# Shaping a nanobody against a YebG family protein

The target is a bacterial YebG family protein: MAVITRYVVEHKGVEKFVTADKKEADQYDKMLDVADNLSEYIEGKGIKIEQSVLEELSIMLSKNKDSLSKLLKGITADVLLTEEKADVVDIEAKKAKKA

The starting nanobody, numbered sequentially like the target, is: DVQLVESGGGLVQAGGSLRVSCAASGRTLSLNVMGWFRQAPGKEREFVAAISPLGVVTYYADSVKGRFTISRDSAKNTVYLQMNSLKPEDTAVYYCAAEGPGFFGLSPREEAYDYWGQGTQVTVSS

The two are predicted to dock like this:
């Protein structure tokens, strides 16, 4: 018996994500904008990738932009992937440390 | 609020096939990694398969590779697990799961998944 607000993130007229949290919706919308720009940039550099694969790659890169930044600064993939596995295990502990 | 509801479980003879489905509601999960896990009685829940947001990439546990196929239909907000060449050791409750707010890739770890269904029973008889 409650009124519930939902935010819809659309991409080219297609609903991609729905949430009751406006900040989450805005974050996903921004993530998709970055992914679109990554795809456009890669295509603009002349690399030919099948469209569905390019879209998937661009979304993965956008979602992982912090790790991608570290890679570009010279941190190795092995180190980052090891840290990401540890982060999955310790998510609750890391949230508790934010206080 | 996200709800994941599995269906399609049942009793099947060894060597047979079964397809389980996971319907999501309350939120469109087309941008989420989705996965299947299973839990046999008295055992810990184990990873079965995962699929990328657009369905282009899949990842399987070694024990099911070549026999199981994960797929998704984003228009229906649904994930499928086609299970072929079933063995008695595949008997378990099968759980659908969706990645949490952090994107950890096609992770086999339960901690990467924040949303879980209630499970559907699959029983493979000898």
């Amino acid at each position: 018996m409650a009124v519930i607000t939902r935010y819809v993130v659309e991409h080219k007229g297609v609903e991609k994500f729905v949430t009751a949290d406006k900040k989450e919706a805005d974050q996903y919308d921004k993530m998709l904008d970055v992914a679109d720009n990554l795809s456009e940039y890669i295509e603009g550099k002349g690399i030919k990738i099948e469209q569905s694969v390019l879209e998937e790659l661009s979304i993965m890169l956008s979602k992982n932009k912090d790790s991608l930044s570290k890679l570009l600064k010279g941190i190795t993939a092995d180190v980052l992937l090891t840290e990401e596995k540890a982060d999955v295990v310790d998510i609750e502990a890391k949230k508790a440390k934010k206080a | 609020d996200v709800q994941l509801v599995e269906s399609g479980g049942g009793l099947v003879q060894a060597g047979g096939s079964l397809r389980v489905s996971c319907a999501a509601s309350g939120r469109t999960l087309s941008l989420n990694v989705m996965g299947w896990f299973r839990q046999a009685p008295g055992k810990e829940r184990e990873f079965v398969a995962a699929i990328s947001p657009l369905g282009v990439v899949t990842y399987y546990a070694d024990s099911v590779k070549g026999r199981f196929t994960i797929s998704r239909d984003s228009a229906k907000n649904t994930v499928y697990l086609q299970m072929n060449s079933l063995k008695p050791e595949d008997t378990a409750v099968y759980y659908c799961a969706a990645e949490g707010p952090g994107f950890f890739g096609l992770s086999p770890r339960e901690e990467a998944y924040d949303y879980w269904g209630q499970g559907t029973q699959v029983t493979v008889s000898s």

Every structure and every effect on binding described here is a computed prediction, not a measurement.

## CDR1 and the target's Y28 and K63

Round 1 tests the binder mutations L31V and F104I, and the predicted result is a large loss of binding relative to the starting design, our first baseline. In CDR1, L31 rests against the target's K16, Y28 and L32, while F104 in CDR3 has no consistent partner. The variant cannot be placed reliably on the target. The shorter valine may fail to reach leucine's patch, though the two mutations cannot be judged separately.

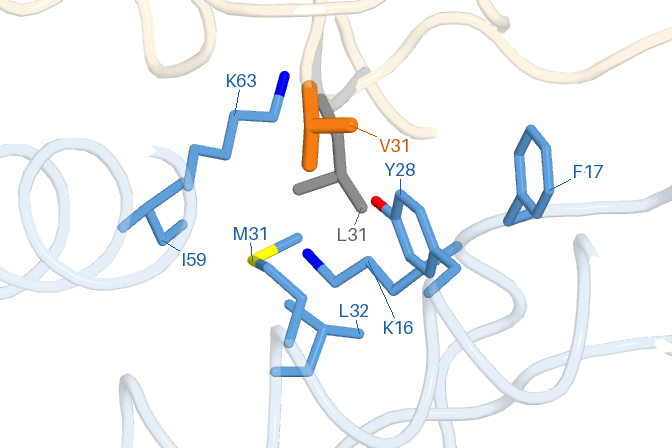
L31V near the target's K16, Y28 and L32, with the old side chain in gray, the new one in orange and target residues in blue. Only one of the repeated predictions is pictured each time, with dashes for its possible hydrogen bonds; the description keeps to bonds found in a majority of the models.

In round 2, the S30Q, L31E and S52K variant should bind far less tightly than the baseline. The binder's S30 normally hydrogen-bonds to the backbone of target K16, and its S52, in CDR2, to target E56. No convincing complex emerges. Putting a charge into L31's largely hydrophobic site is one plausible cost, and enlarging both serines is another.

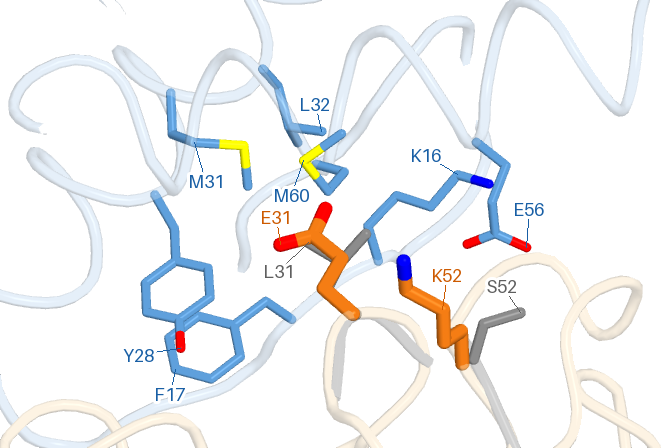
L31E and S52K, overlaid on the earlier pose, with the target's Y28, L32 and E56.

Round 3 brings N32D and F103Y, which make the modelled interaction stronger. In CDR1, N32 only grazes the target's Y28 and K63, whereas D32 hydrogen-bonds to the tyrosine and forms a salt bridge with the lysine. Y103 in CDR3 remains peripheral, brushing target K63, N64, E84 and K85.

The binder also shifts. Its R27 gains a hydrogen bond to target Y28 and its T28 bonds to the backbone of target V18, while some packing on target K16 and S52 disappears. The new charge pair is an appealing explanation, but this round does not isolate it. Both mutations enter the baseline.

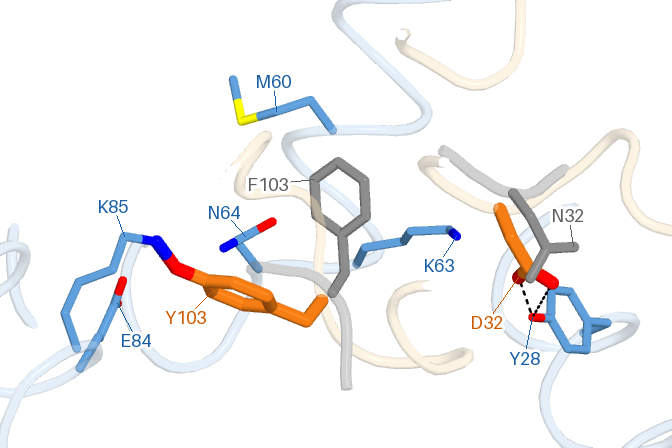
N32D and F103Y with the target's Y28, K63, N64, E84 and K85.

In round 4, the binder with Y103N is predicted to be a comparable hit to the baseline. Asparagine keeps only a glancing contact with target K63. Elsewhere, binder V56 gains packing on target V53, and F104 loses a backbone hydrogen bond to target N64. The ring at 103 seems to contribute little, but with nothing gained, Y103 stays.

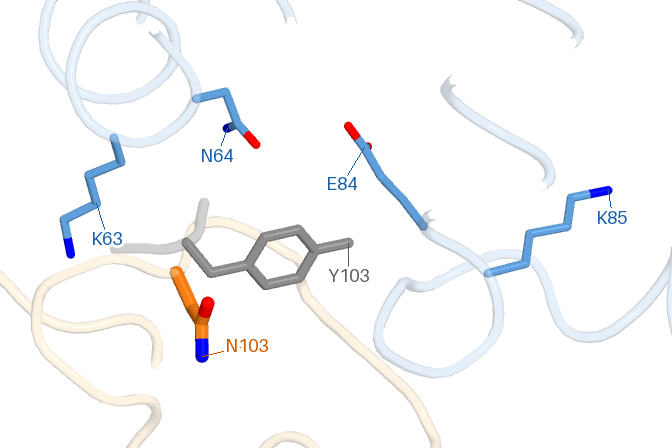
Y103N beside the target's K63, N64, E84 and K85.

## CDR2 and the helix around target E56

Round 5 introduces P53Y, which sharply lowers the computed affinity. The binder's P53 makes only light contact with the target's E56 and I59, so lost contacts hardly explain why the variant has no dependable binding mode. Proline may hold CDR2 in shape, or tyrosine may be too bulky here.

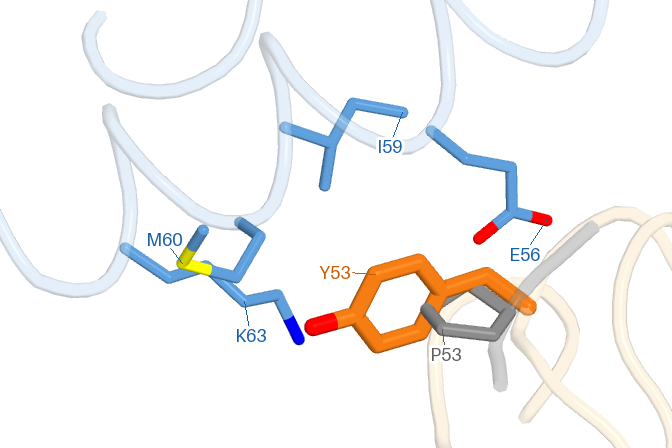
P53Y beside the target's E56, I59, M60 and K63.

With P53V, G55A and F104R in round 6, predicted affinity drops steeply. In the baseline, G55 makes a backbone hydrogen bond to target E56, and F104 now lies against target E56, I59, M60 and K63. The variant's placement is uncertain. Arginine probably suits the greasy I59 and M60 poorly, and replacing both a proline and a glycine could distort CDR2.

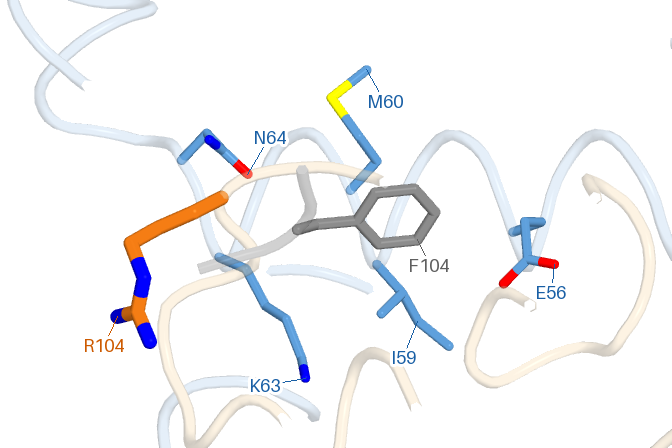
F104R, overlaid on the earlier pose, with the target's E56, I59, M60 and K63.

Round 7 examines L54Y with G100L, and the prediction is a large loss of binding. In CDR2, L54 leans on the target's E55, E56 and I59, while G100 in CDR3 skims target Y28 and K63. Both mutations add bulk beside the target, so crowding is possible, but there is no trustworthy structure to check.

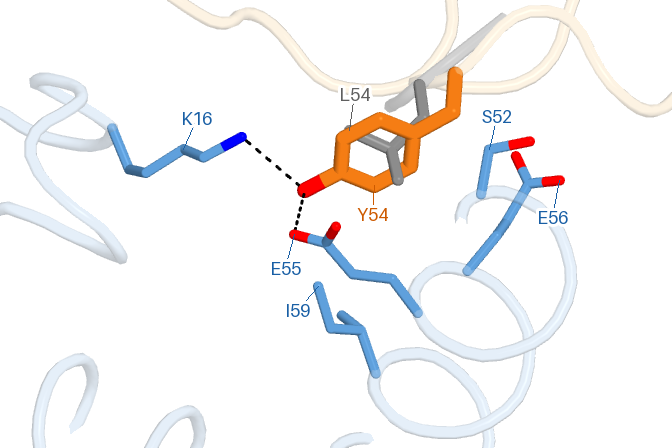
L54Y with the target's S52, E55, E56 and I59.

## The charged side chains of CDR1

The D32E variant of round 8 should bind less tightly than the baseline. Glutamate keeps both the hydrogen bond to target Y28 and the salt bridge to K63. However, the binder's L31 leaves target F17, and its F104 and Y115 lose hydrogen bonds to target N64 and E24, respectively. The extra methylene appears to preserve the local pairing at the expense of the surrounding fit.

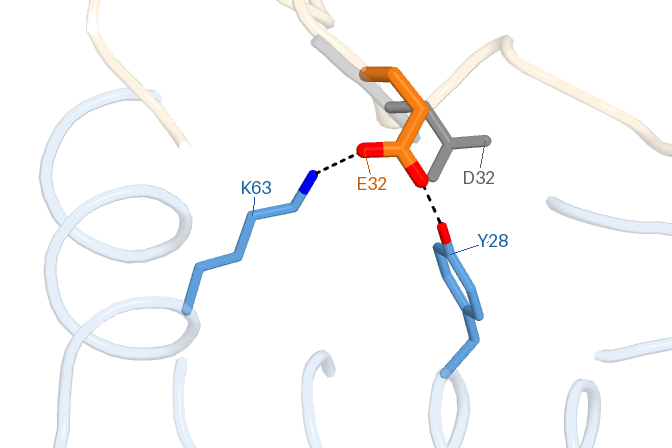
D32E with the target's Y28 and K63.

In round 9, R27V makes the predicted interaction much weaker. The binder's R27 lies against target F17, forms a salt bridge with E24 and hydrogen-bonds to Y28. Valine has neither the reach nor the charge for that job, which likely explains why the variant finds no clear place on the target.

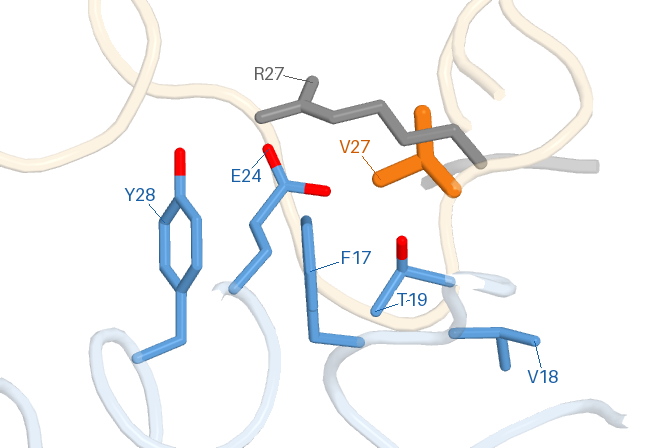
R27V, overlaid on the earlier pose, with the target's F17, E24 and Y28.

## Across the three loops

In round 10, the binder with V33P, V56T and G105R is predicted to be a stronger hit. In CDR2, threonine keeps valine's branched shape and adds a hydrogen bond to target E56, along with packing on target S52 and V53. In CDR3, R105 reaches target V88, where glycine had no regular contact. P33 in CDR1 just brushes target K63, as valine did.

Elsewhere, P101 meets target E24 and Y103 gains a backbone hydrogen bond to target K63, while G55 loses its bond to E56. No single mutation can claim the gain, and all three carry forward.

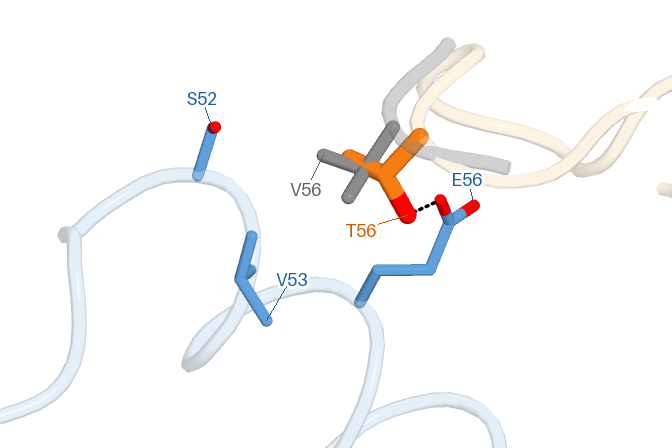
V56T with the target's S52, V53 and E56.

Introducing D32E and P53I in round 11 lowers the expected affinity. The binder's I53 engages target E56 and I59 more closely than proline does, and E32 retains its polar links. Yet E32 no longer packs against target Y28, and binder T28 loses its hold on target F17 and the V18 backbone. As in round 8, glutamate at 32 comes with losses nearby, although P53I may share the blame.

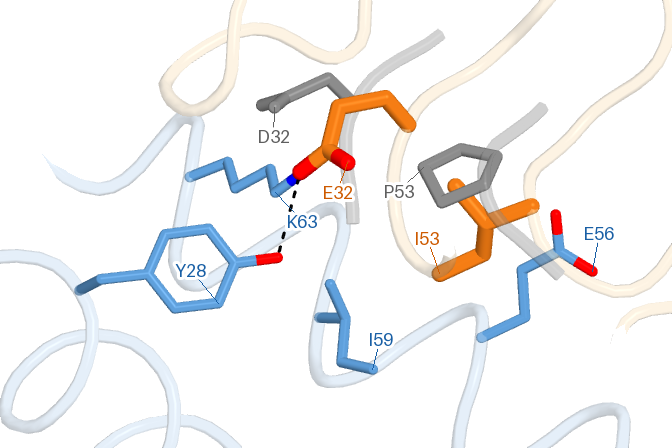
D32E and P53I with the target's Y28, E56, I59 and K63.

## CDR3 and its CDR1 neighbors

With P101G in round 12, the modelled affinity increases. The binder's P101 sits against target E24 and Y28, and glycine gives up nearly all of that contact. In exchange, neighboring G102 gains a backbone hydrogen bond to Y28. Removing the proline ring probably lets CDR3 turn its backbone toward the target. G101 joins the baseline.

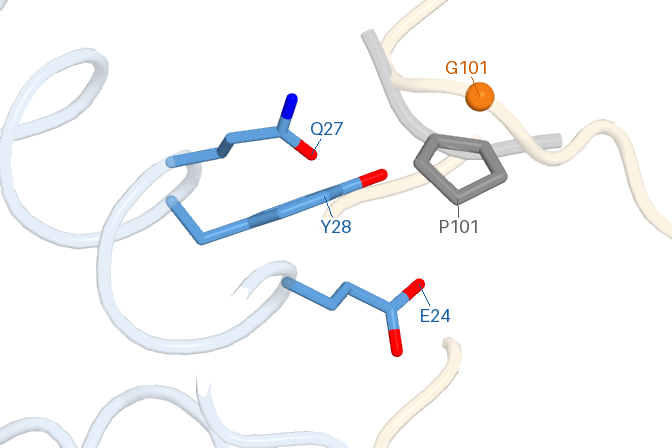
P101G with the target's E24, Q27 and Y28.

Round 13 looks at G102Y, and the computed result is a large loss of binding. Tyrosine contacts the target's Q27, M31 and K63, but the backbone hydrogen bond to target Y28 is gone. This stretch of CDR3 may need a conformation that glycine adopts easily, and added side-chain contact does not appear to compensate.

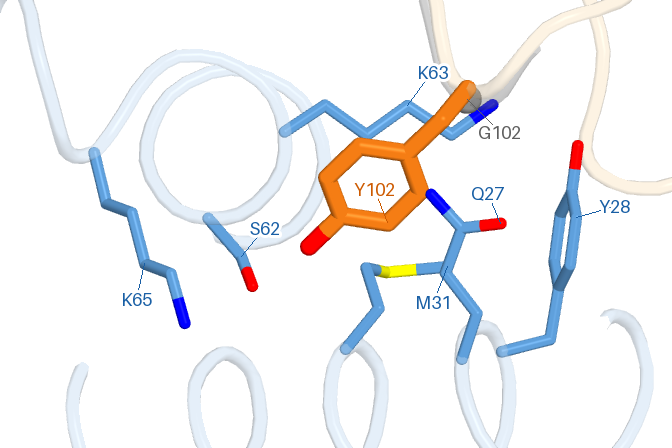
G102Y with the target's Q27, Y28, M31 and K63.

In round 14, the D32N and R105G variant should bind far less tightly than the baseline. Both mutations restore starting residues, removing the charge that pairs with target K63 and the side chain that reaches target V88. No reliable complex is predicted. At least one of the two acquired residues evidently matters, though this round cannot say which.

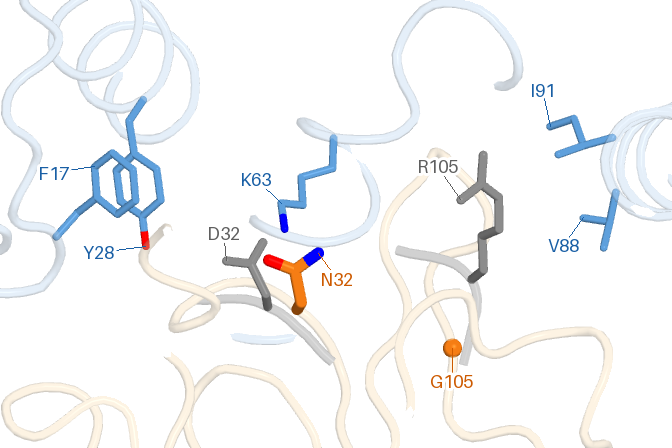
D32N and R105G with the target's Y28, K63 and V88.

Round 15 combines S30A, G102S and Y103G, which make the modelled interaction much weaker. The binder's S30 and Y103 touch the target only lightly beforehand. A30 has no lasting contact, S102 lacks glycine's bond to target Y28, and binder A112 slips off target V88. New backbone hydrogen bonds, from G101 to target Y28 and from G103 to target K63, do not rescue the variant. Given round 13, losing G102 is a reasonable suspect, but an unproven one.

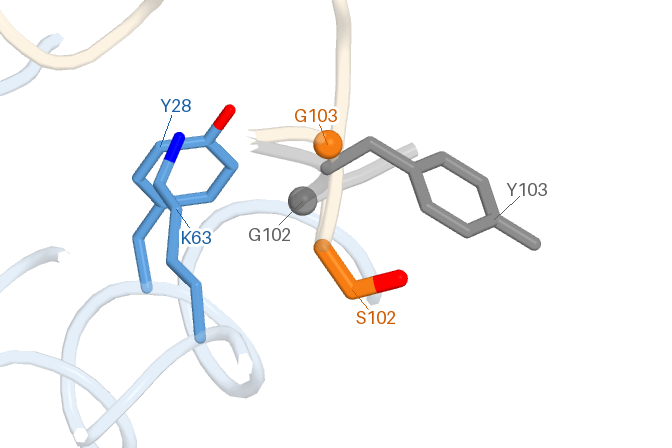
G102S and Y103G with the target's Y28 and K63.

## The rim and center of the interface

In round 16, the binder with L29F and T56V is expected to be a stronger hit. Position 29 in CDR1 has no stable target contact with either side chain. Returning to V56 gives up threonine's extra hydrogen bond to target E56 and its packing on target S52, while G55 regains its backbone bond to E56. The contacts do not clearly explain the gain, though F29 might support CDR1 from within. Both mutations are kept.

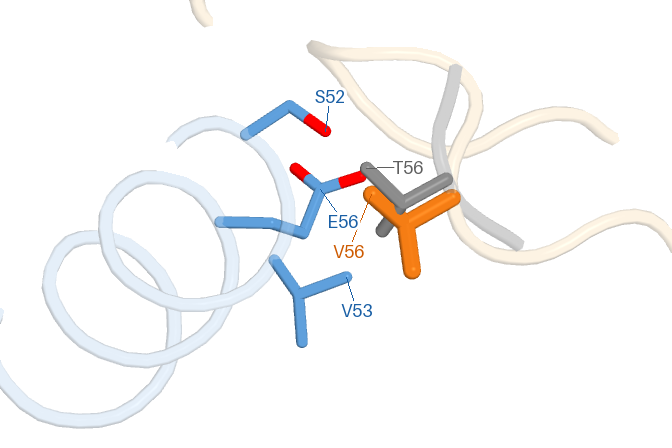
T56V with the target's S52, V53 and E56.

Introducing S30Q, D32L and S52R in round 17 greatly lowers the predicted affinity. The binder's S30 merely grazes target K16, but leucine cannot reproduce D32's polar bonds to target Y28 and K63. Arginine at 52 might seem a natural partner for target E56, yet, like lysine in round 2, it belongs to a variant with no well-defined pose. The site may only have room for something as small as serine, although neither round tests that alone.

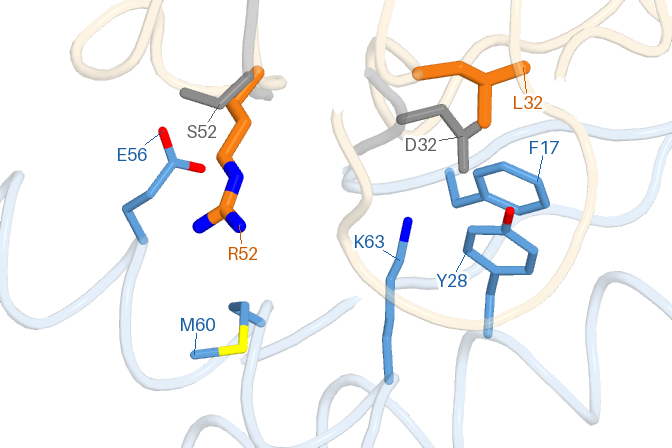
D32L and S52R, overlaid on the earlier pose, with the target's Y28, E56 and K63.

With R27K and L54F in round 18, the computed affinity decreases. Lysine keeps the salt bridge to target E24 and the contact with F17, but lacks arginine's hydrogen bond to Y28. F54 spreads onto target S52 and I59, while neighboring G55 loses its bond to target E56. Either missing hydrogen bond could contribute.

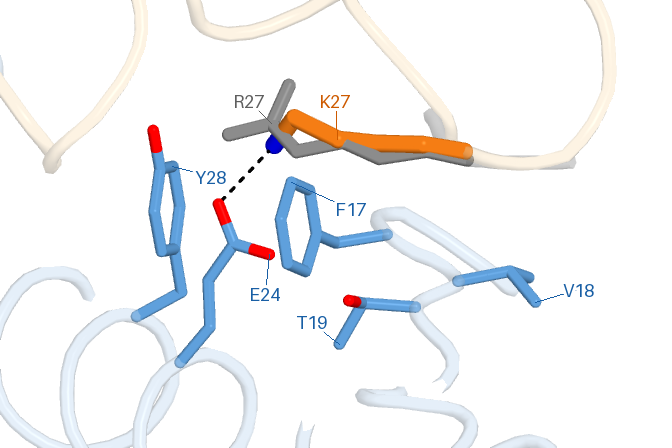
R27K with the target's F17, E24 and Y28.

Round 19 tests F104G, and the predicted result is a large loss of binding. Phenylalanine covers the target's E56, M60 and K63, whereas glycine scarcely reaches K63. The rest of CDR3 rearranges: some new backbone hydrogen bonds form, but G101 loses target Q27, G102 loses Y28 and R105 loses V88. The ring seems both to fill a patch on the helix and to position its own loop.

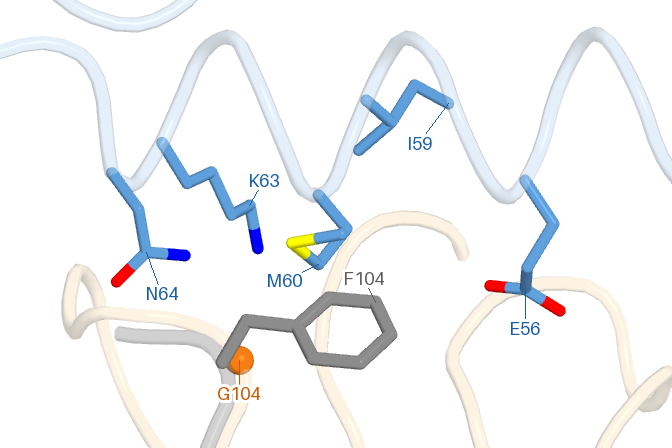
F104G with the target's E56, I59, M60 and K63.

## What this target wants from a binder

The best design is the baseline from round 16. It carries L29F, N32D, V33P, P101G, F103Y and G105R, and is predicted to bind far better than the start, with a confidently modelled interface.

Its sequence is: DVQLVESGGGLVQAGGSLRVSCAASGRTFSLDPMGWFRQAPGKEREFVAAISPLGVVTYYADSVKGRFTISRDSAKNTVYLQMNSLKPEDTAVYYCAAEGGGYFRLSPREEAYDYWGQGTQVTVSS

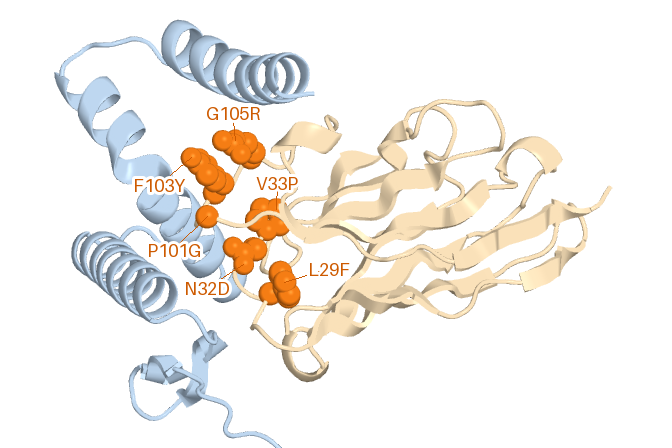
The whole final complex, with the target in pale blue, the binder in pale orange and side chains that differ from the start as orange spheres.

In CDR1, the predictions favor complementary charges of a particular shape. Arginine at 27 spans the target's F17, E24 and Y28, and aspartate at 32 links target Y28 and K63, where even glutamate does worse. Between them, T28 bonds to the backbone of target V18, and L31 supplies a hydrophobic side chain for target F17, Y28 and L32.

In CDR2, they favor a compact loop around target E56, with a small hydrogen-bonding serine at 52, proline at 53, glycine at 55 and aliphatic side chains at 54 and 56. In CDR3, they favor glycines at 101 and 102, whose backbones meet target Q27 and Y28, and a phenylalanine at 104 against target M60. R105, R109 and A112 extend the interface to target V88, with R109 also pairing with E92, though none is tested alone. Position 103 looks more forgiving.

The predictions argue against shortening R27 to valine, lengthening D32, placing tyrosine at 53 or 102, and removing the ring at 104. Variants with a neutral residue at 32, a long basic residue at 52, an aromatic at 54 or a replacement for L31 also fare worse, always alongside other mutations. Across the interface, the modelled binding tends to favor preserving loop shape and existing hydrogen bonds over adding contact through sheer bulk.